# Reading a minibinder interface on a thiol-disulfide oxidoreductase

The starting design was a 93-residue minibinder, modelled with two helices and their connecting loop against a thiol-disulfide oxidoreductase from Streptomycetaceae. All structures and binding outcomes described here were computed, and none was measured experimentally.

Target sequence: MSEPVIVFDGTCGFCRTTVMHLARSRRLRLSGRLRAYQAVDLAIYGLTEQDARERMWLMHDGHLQGGAQAFAAWFATGSPVARRIGRALTLPGVRQVAEATYRLIARNRHRIPGPWEHTCAI

Starting binder sequence: SKEVRRIRRRFKRIAAEFKNMEYTEDTEALIFVLAKQYVRNMKKALGLEESEALSEHDIKLMVSRVFKAGKEKGKSLYDVMLIIMAIVNVNLN

Modelled complex:
Amino acid sequence: MSEPVIVFDGTCGFCRTTVMHLARSRRLRLSGRLRAYQAVDLAIYGLTEQDARERMWLMHDGHLQGGAQAFAAWFATGSPVARRIGRALTLPGVRQVAEATYRLIARNRHRIPGPWEHTCAI
Amino acid sequence: SKEVRRIRRRFKRIAAEFKNMEYTEDTEALIFVLAKQYVRNMKKALGLEESEALSEHDIKLMVSRVFKAGKEKGKSLYDVMLIIMAIVNVNLN
């Protein structure tokens, strides 16, 4: 069984900070390797550079998931609390809201204030 | 200049994110990506061409050496990133 791999935009401050904070959470105890898309061969994951720039991805046991569903799958690797959050994200209604929220944040991530000035330069 | 100071301050802030990160192949790769971005931003701010001074190969080698030395000496990855920043600053002056 392989360890999950989280593929994210390493130069996007918002994206990187979020992934690193979640990975450090002692309450969530999430599993997985954190790989900046800039540092890996995206063909191994079946991804284009554009795919990786647009959203976060999770690869586990040959299954690739993106966006809000990548977060759900990542949380499923964690503590009982994390697994509950992950399951909740897959519920009808919640899933649609989570994915819509994810898309809104992803489109506007360069406008979100914080320590990531200039890291999501496009 | 103001822009150079801003870039350095931001890199220090990013470096602080690494205080509790472990020495792994993945963290070395991420630090390399961030070091490349830092060098690119600094070259722009200093009016240097992409081909001047630190090449991608130079940056890769520098990161690899500082990462290895930091691990051997028990330094945090925060300290590793600050050392990388210092080396870049010296090389772009």

On the binder's first helix, Arg10 met the target's Glu117, Glu17 formed a salt bridge with the target's Arg16, and Phe18 rested on the target's Met20. On the second helix, Glu25 and Asp26 faced the target's Arg33 and Arg35, while Leu30 lay against the target's Phe8, Gly10 and Arg16. Each round made substitutions in the binder and compared the result with the running best.

## Round 1: Glu50→Asp

Glu50→Asp left predicted binding essentially unchanged. Neither side chain made a lasting contact with the target from this binder loop, so shortening the acid probably mattered little. The starting design remained the running best.

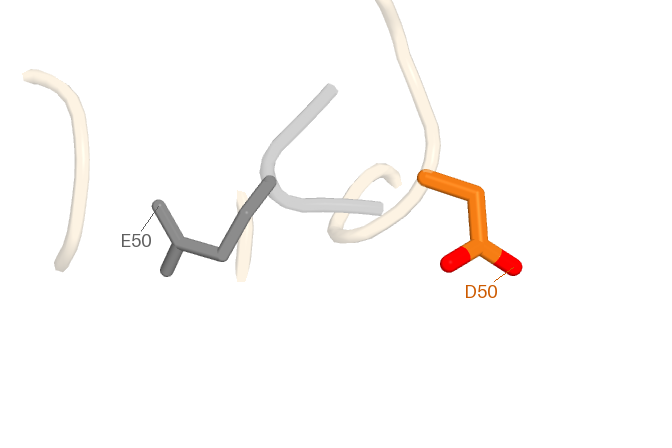
Glu50→Asp, with the old binder overlaid on the new pose and no target residue near enough to draw; close-ups show old side chains in gray, new ones in orange and target residues in blue. The close-ups each come from a single predicted structure, whose polar contacts are dashed; the text goes by what most predictions agree on, which may be fewer bonds.

## Round 2: Arg13→Tyr

Arg13→Tyr made no appreciable difference to predicted binding. On the first helix, arginine had leaned on the target's Pro115, whereas tyrosine lay against the target's His118. One contact apparently stood in for the other, and Arg13 stayed.

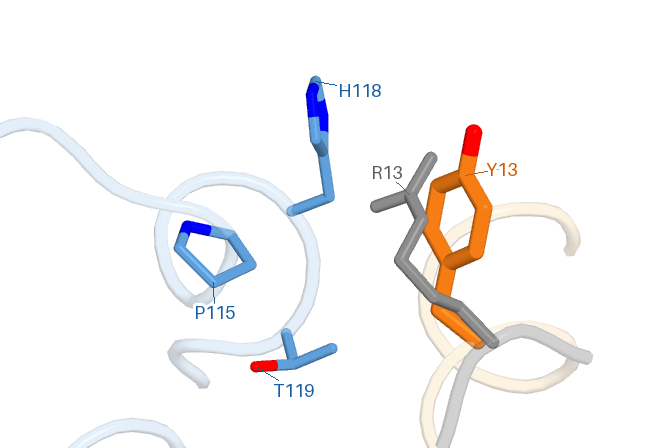
Arg13→Tyr beside the target's Pro115, His118 and Thr119.

## Round 3: Arg10→Leu

Arg10→Leu was predicted to diminish binding sharply. Arginine had hydrogen-bonded to the backbone of the target's Glu117 and touched both that residue and Thr119. The leucine variant could not be placed reliably, so its contacts were unknown. A purely hydrophobic side chain may have suited this polar loop badly, and it was discarded.

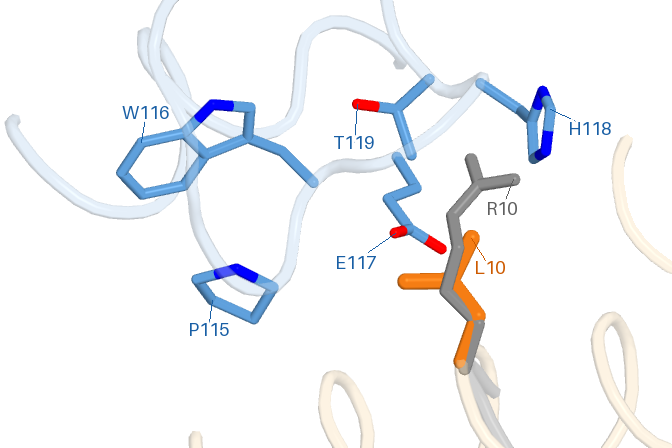
Arg10→Leu, superimposed on the earlier pose, near the target's Pro115 to Thr119.

## Round 4: Met21→Tyr

Met21→Tyr gave a comparable predicted binder. Both side chains reached from the connecting loop to the target's Met20 and Arg24. The binder's Glu17 and Asp26 gained hydrogen bonds to the target backbone, but Glu17 lost one to the target's Thr17, and the binder's Phe18 left the target's Met20. Gains and losses may have cancelled, and methionine was retained.

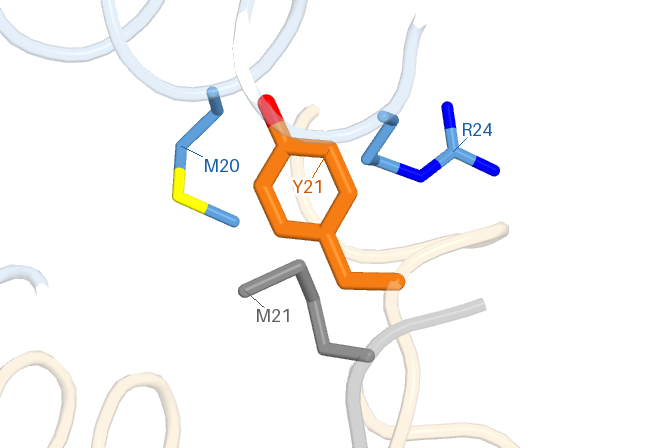
Met21→Tyr with the target's Met20 and Arg24.

## Round 5: Arg10→Asn/Val33→Ile

Arg10→Asn/Val33→Ile produced a far poorer predicted binder. Arginine had held the target's Glu117 loop, and valine, on the second helix, had touched the target's Gln38 and Ala39. The binder took a different pose in which neither replacement kept a stable contact. The pair was dropped, with no way to assign the loss to either substitution.

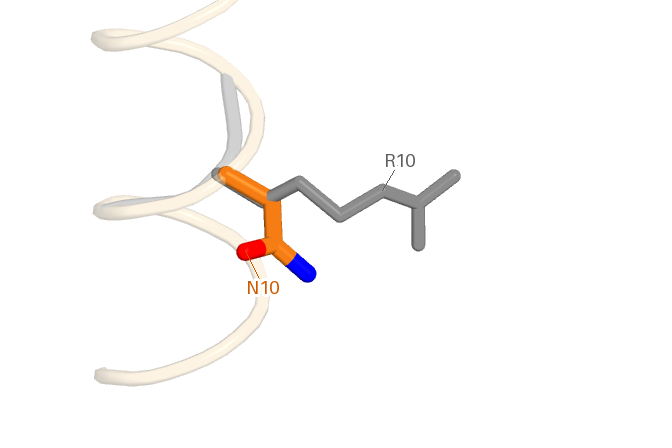
Arg10→Asn, with the old binder overlaid on the new pose and no target residue within drawing range.

## Round 6: Gln37→Ser

Predicted binding was greatly diminished by Gln37→Ser. Glutamine had extended from the second helix to the target's Thr11, while the serine variant yielded no trustworthy pose. Serine is polar too, but much shorter, which suggested that reach mattered here. Gln37 was kept.

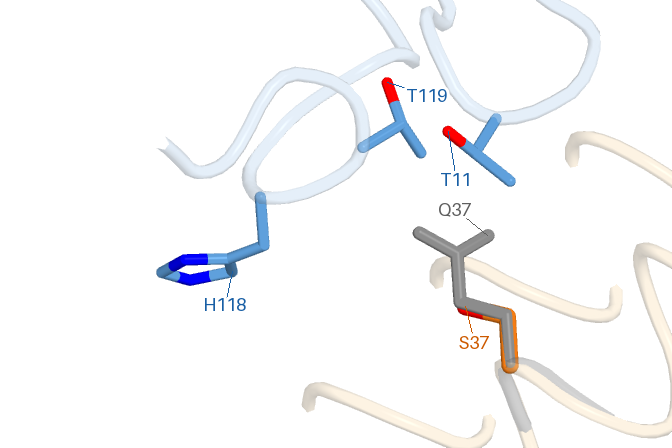
Gln37→Ser, placed on the earlier pose, with the target's Thr11, His118 and Thr119.

## Round 7: Glu17→Gln/Leu30→Ile

Glu17→Gln/Leu30→Ile was a poorer predicted binder. Glutamate had paired with the target's Arg16 and hydrogen-bonded to its Thr17, and leucine had covered the target's Phe8, Gly10 and Arg16. In the altered pose, neither new residue engaged the target consistently. Glutamine removes a charge and isoleucine branches closer to the backbone, so either could have been responsible. Neither was carried forward.

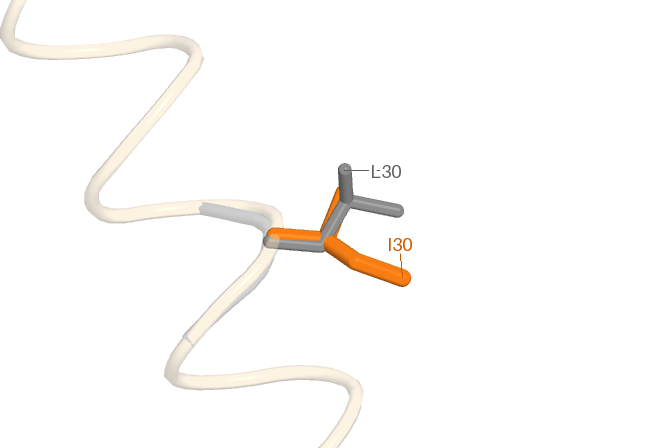
Leu30→Ile, with the old binder superimposed on the new pose and no target residue close enough to show.

## Round 8: Arg10→Lys

With Arg10→Lys, predicted binding held steady. Lysine still touched the target's Glu117, though without arginine's backbone hydrogen bond, and the binder's Ile14 gained a contact with Glu117 too. That particular hydrogen bond therefore seemed dispensable. The running best did not change.

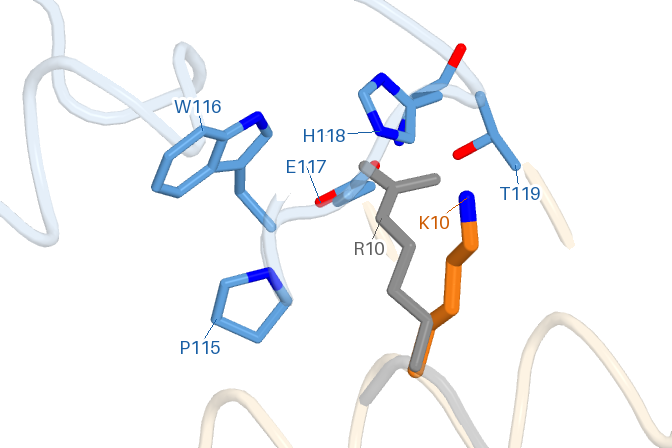
Arg10→Lys alongside the target's loop from Pro115 to Thr119.

## Round 9: Ala29→Glu

Ala29→Glu was predicted to boost binding. Alanine, on the second helix, had only grazed the target's Ala39. Glutamate lay against the target's Ala39 and Arg35 and formed a salt bridge with the arginine. The binder's Asp26 gave up its own bridge to Arg35 and hydrogen-bonded to the backbone of the target's Leu34, while the binder's Glu17 lost its bond to the target's Thr17.

The added acid plausibly let the binder divide the work along this basic strand, with one carboxylate for Arg35 and another for the neighboring backbone. This design became the running best.

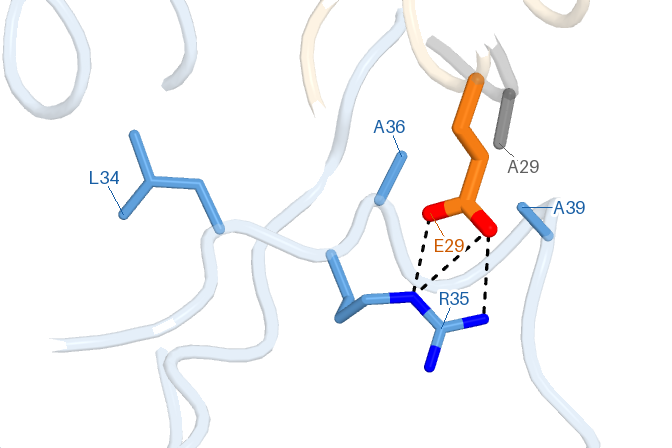
Ala29→Glu facing the target's Leu34, Arg35, Ala36 and Ala39.

## Round 10: Phe18→Tyr

Phe18→Tyr diminished predicted binding. Phenylalanine had rested on the target's Met20, but the binder adopted another pose in which tyrosine had no persistent partner. The extra hydroxyl may have been hard to accommodate against a nonpolar side chain. Phe18 stayed.

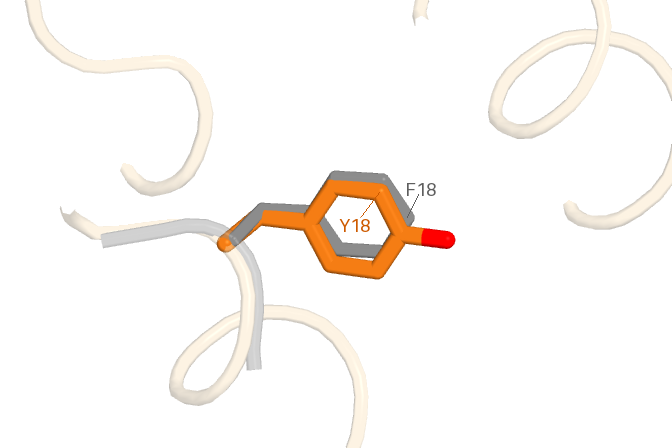
Phe18→Tyr, with the old binder laid over the new pose and no target residue near enough to appear.

## Round 11: Val33→Ser

Val33→Ser was about as good a predicted binder as the running best. Valine's contacts with the target's Gln38 and Ala39 disappeared, serine made no stable replacements, and the pose changed. The contacts did not explain the even outcome, and valine was retained.

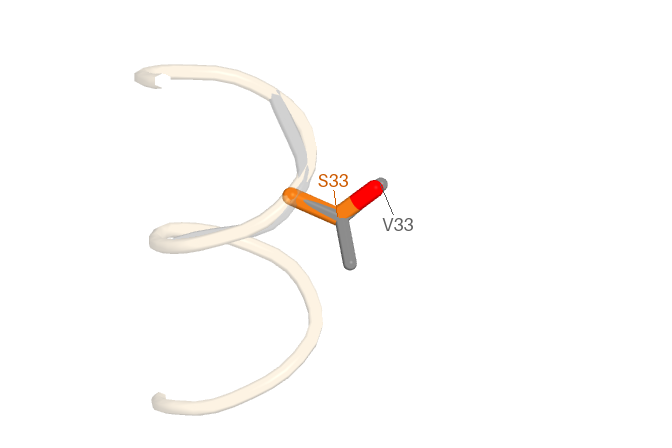
Val33→Ser, with the old binder overlaid on the new pose and no target residue in range.

## Round 12: Arg10→Ser

Arg10→Ser had little effect on predicted binding. In the running best, arginine formed a salt bridge with the target's Glu117. Serine instead touched the target's His118 and hydrogen-bonded to its Thr119. Positive charge thus appeared optional when another polar contact was available. Arg10 remained in place.

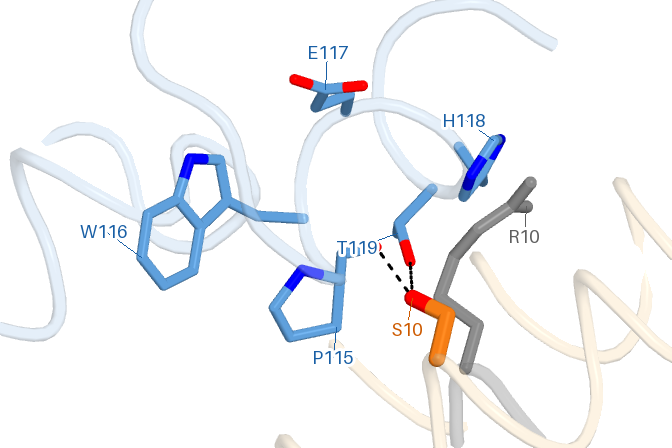
Arg10→Ser next to the target's Pro115, Trp116, Glu117, His118 and Thr119.

## Round 13: Glu29→Gly

Glu29→Gly made a much poorer predicted binder. The salt bridge to the target's Arg35 vanished, and glycine scarcely reached the target's Ala39. The binder's Asp26 returned to Arg35 and released the target's Leu34, while the binder's Glu25 lost its bridge to the target's Arg33. Beyond undoing this network, glycine may have loosened the helix. Glu29 was kept.

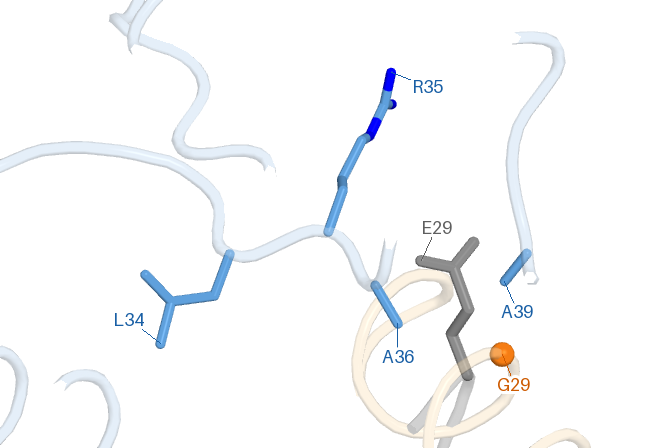
Glu29→Gly opposite the target's Leu34, Arg35, Ala36 and Ala39.

## Round 14: Asn20→Tyr/Phe32→Trp

Asn20→Tyr/Phe32→Trp was a better predicted binder. In the connecting loop, tyrosine only brushed the target's Arg24, as asparagine had. On the second helix, tryptophan reached the target's Ala39, where phenylalanine had made no lasting contact. The larger ring offered a possible explanation, but neither substitution was tested alone. Both entered the running best.

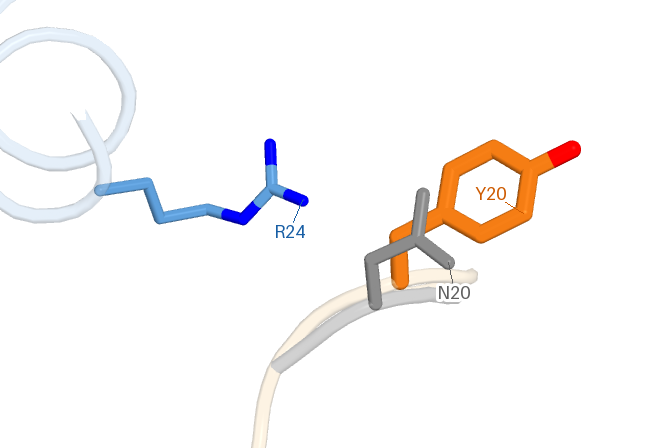
Asn20→Tyr near the target's Arg24.

## Round 15: Asp26→Glu

Asp26→Glu was predicted to diminish binding. Aspartate had bridged to the target's Arg33 and hydrogen-bonded to the backbone of its Leu34. Glutamate still touched Leu34 but made neither polar interaction. The binder's Glu29 gained a hydrogen bond to the backbone of the target's Ala36, while contacts from binder positions 10, 18 and 21 were lost. One extra methylene probably put the same charge in a less useful place, and Asp26 stayed.

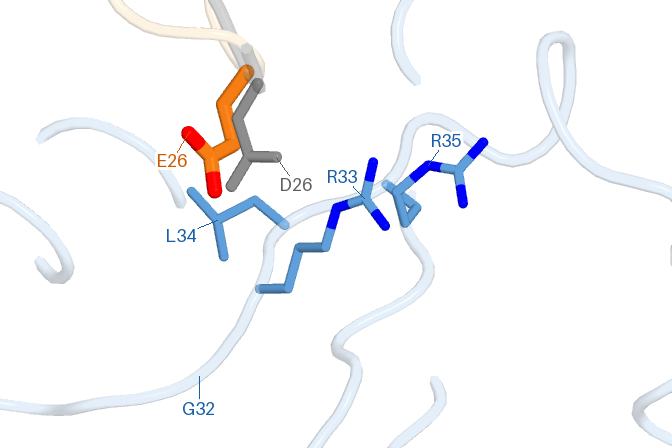
Asp26→Glu beside the target's Gly32, Arg33, Leu34 and Arg35.

## Round 16: Phe18→Ile

Phe18→Ile resulted in a poorer predicted binder. Isoleucine did not maintain the contact with the target's Met20. The binder's Ile14 and Met21 also lost touch with the target's Glu117 and Arg24, respectively. Together with the tyrosine result, this suggested that the site favored a flat, wholly nonpolar ring. Phenylalanine was retained.

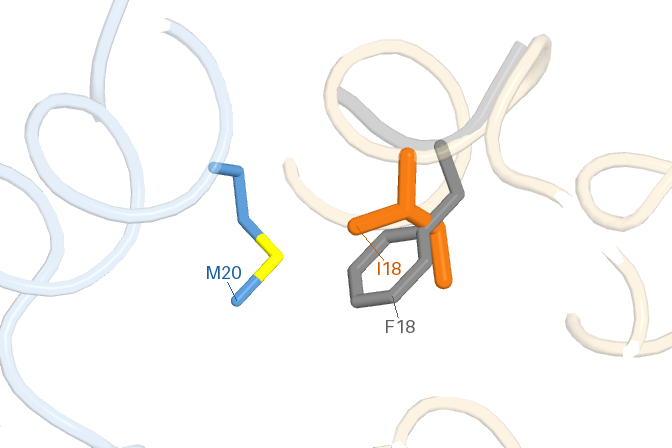
Phe18→Ile with the target's Met20.

## Round 17: Met21→Tyr

Met21→Tyr boosted predicted binding and joined the running best. Like methionine, tyrosine lay against the target's Met20 and Arg24, where a ring can offer a broad face to both side chains. The binder's Phe18 switched from the target's Met20 to its Arg16.

The same substitution had been neutral in round 4, before the binder carried Glu29, Tyr20 and Trp32. Its benefit therefore seemed to depend on the surrounding sequence, although the contacts did not reveal how.

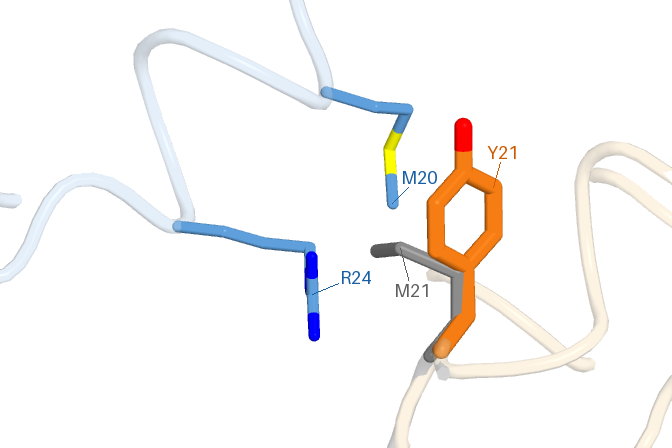
Met21→Tyr against the target's Met20 and Arg24.

## Round 18: Leu34→Phe

Leu34→Phe diminished predicted binding. On the second helix, phenylalanine kept leucine's contact with the target's Arg16 and added one with its Thr11, while the binder's Glu17 gained contacts with the target's Trp116 and Glu117. However, the binder's Phe18, Tyr21 and Leu30 lost the target's Arg16, Arg24 and Phe8, respectively. The bulkier ring may have displaced its neighbors, and Leu34 was kept.

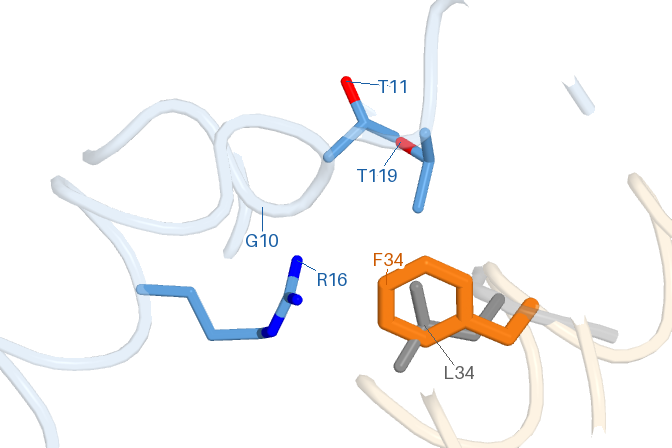
Leu34→Phe among the target's Gly10, Thr11, Arg16 and Thr119.

## Round 19: Glu29→Arg

Glu29→Arg was predicted to diminish binding severely. Arginine still touched the target's Arg35, but placed two positive charges together where there had been a salt bridge. The binder's Asp26 switched its bridge from the target's Arg33 to Arg35, and the binder's Phe18 lost the target's Arg16. Repulsion and the missing acid were the likely causes, and Glu29 stayed.

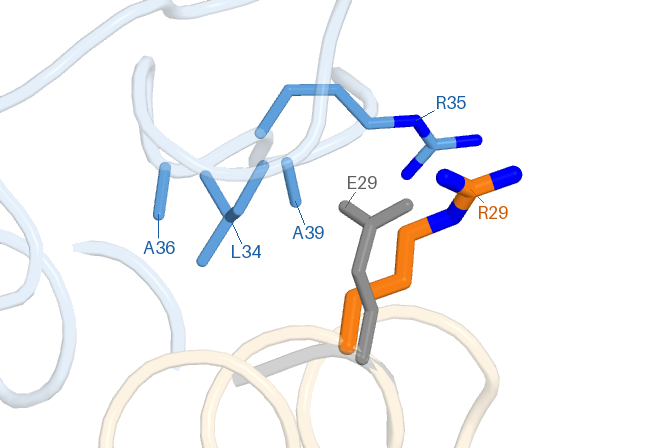
Glu29→Arg near the target's Leu34, Arg35, Ala36 and Ala39.

## The final design

The best design came from round 17 and carried Asn20→Tyr/Met21→Tyr/Ala29→Glu/Phe32→Trp. It was a far better predicted binder than the start, with a confidently modelled interface. In that model, the binder's Tyr20 made a backbone hydrogen bond with the target's Arg24, and the binder's Gln37 touched both the target's Thr11 and Ile122.

Final binder sequence: SKEVRRIRRRFKRIAAEFKYYEYTEDTEELIWVLAKQYVRNMKKALGLEESEALSEHDIKLMVSRVFKAGKEKGKSLYDVMLIIMAIVNVNLN

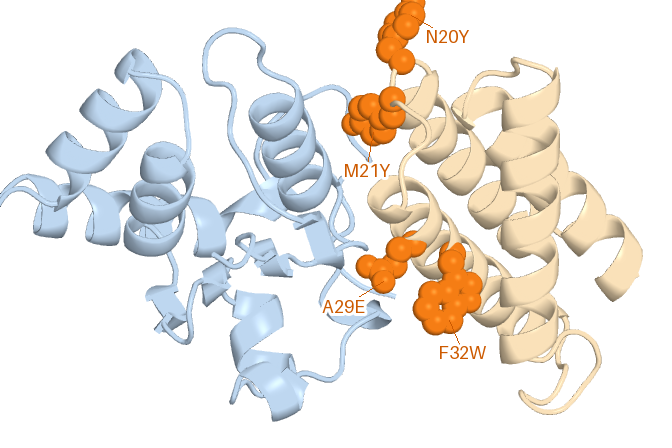
The final complex, with the target in pale blue, the binder in pale orange and side chains that differ from the start as orange spheres.

## What this target wants from a binder

The predictions favored acids facing the target's Arg33 and Arg35, supplied by the binder's Glu25, Asp26 and Glu29. Position 26 did better with the shorter aspartate, and position 29 did best with glutamate. The binder's Glu17 also paired with the target's Arg16, although its contribution was never isolated.

Around the target's Arg16, Met20 and Arg24, the predictions favored phenylalanine at binder position 18, leucine at 34 and, in the later sequence, tyrosine at 21. The binder's Leu30 packed alongside them, and Tyr20 and Trp32 were supported as a pair. Binder position 37 appeared to need glutamine's reach toward the target's Thr11, while position 10 accepted arginine, lysine or serine.

The clearest choices to avoid, by these predictions, were leucine at binder position 10, serine at 37, and glycine or arginine at 29. Even modest changes of shape at positions 18, 26 and 34 diminished predicted binding.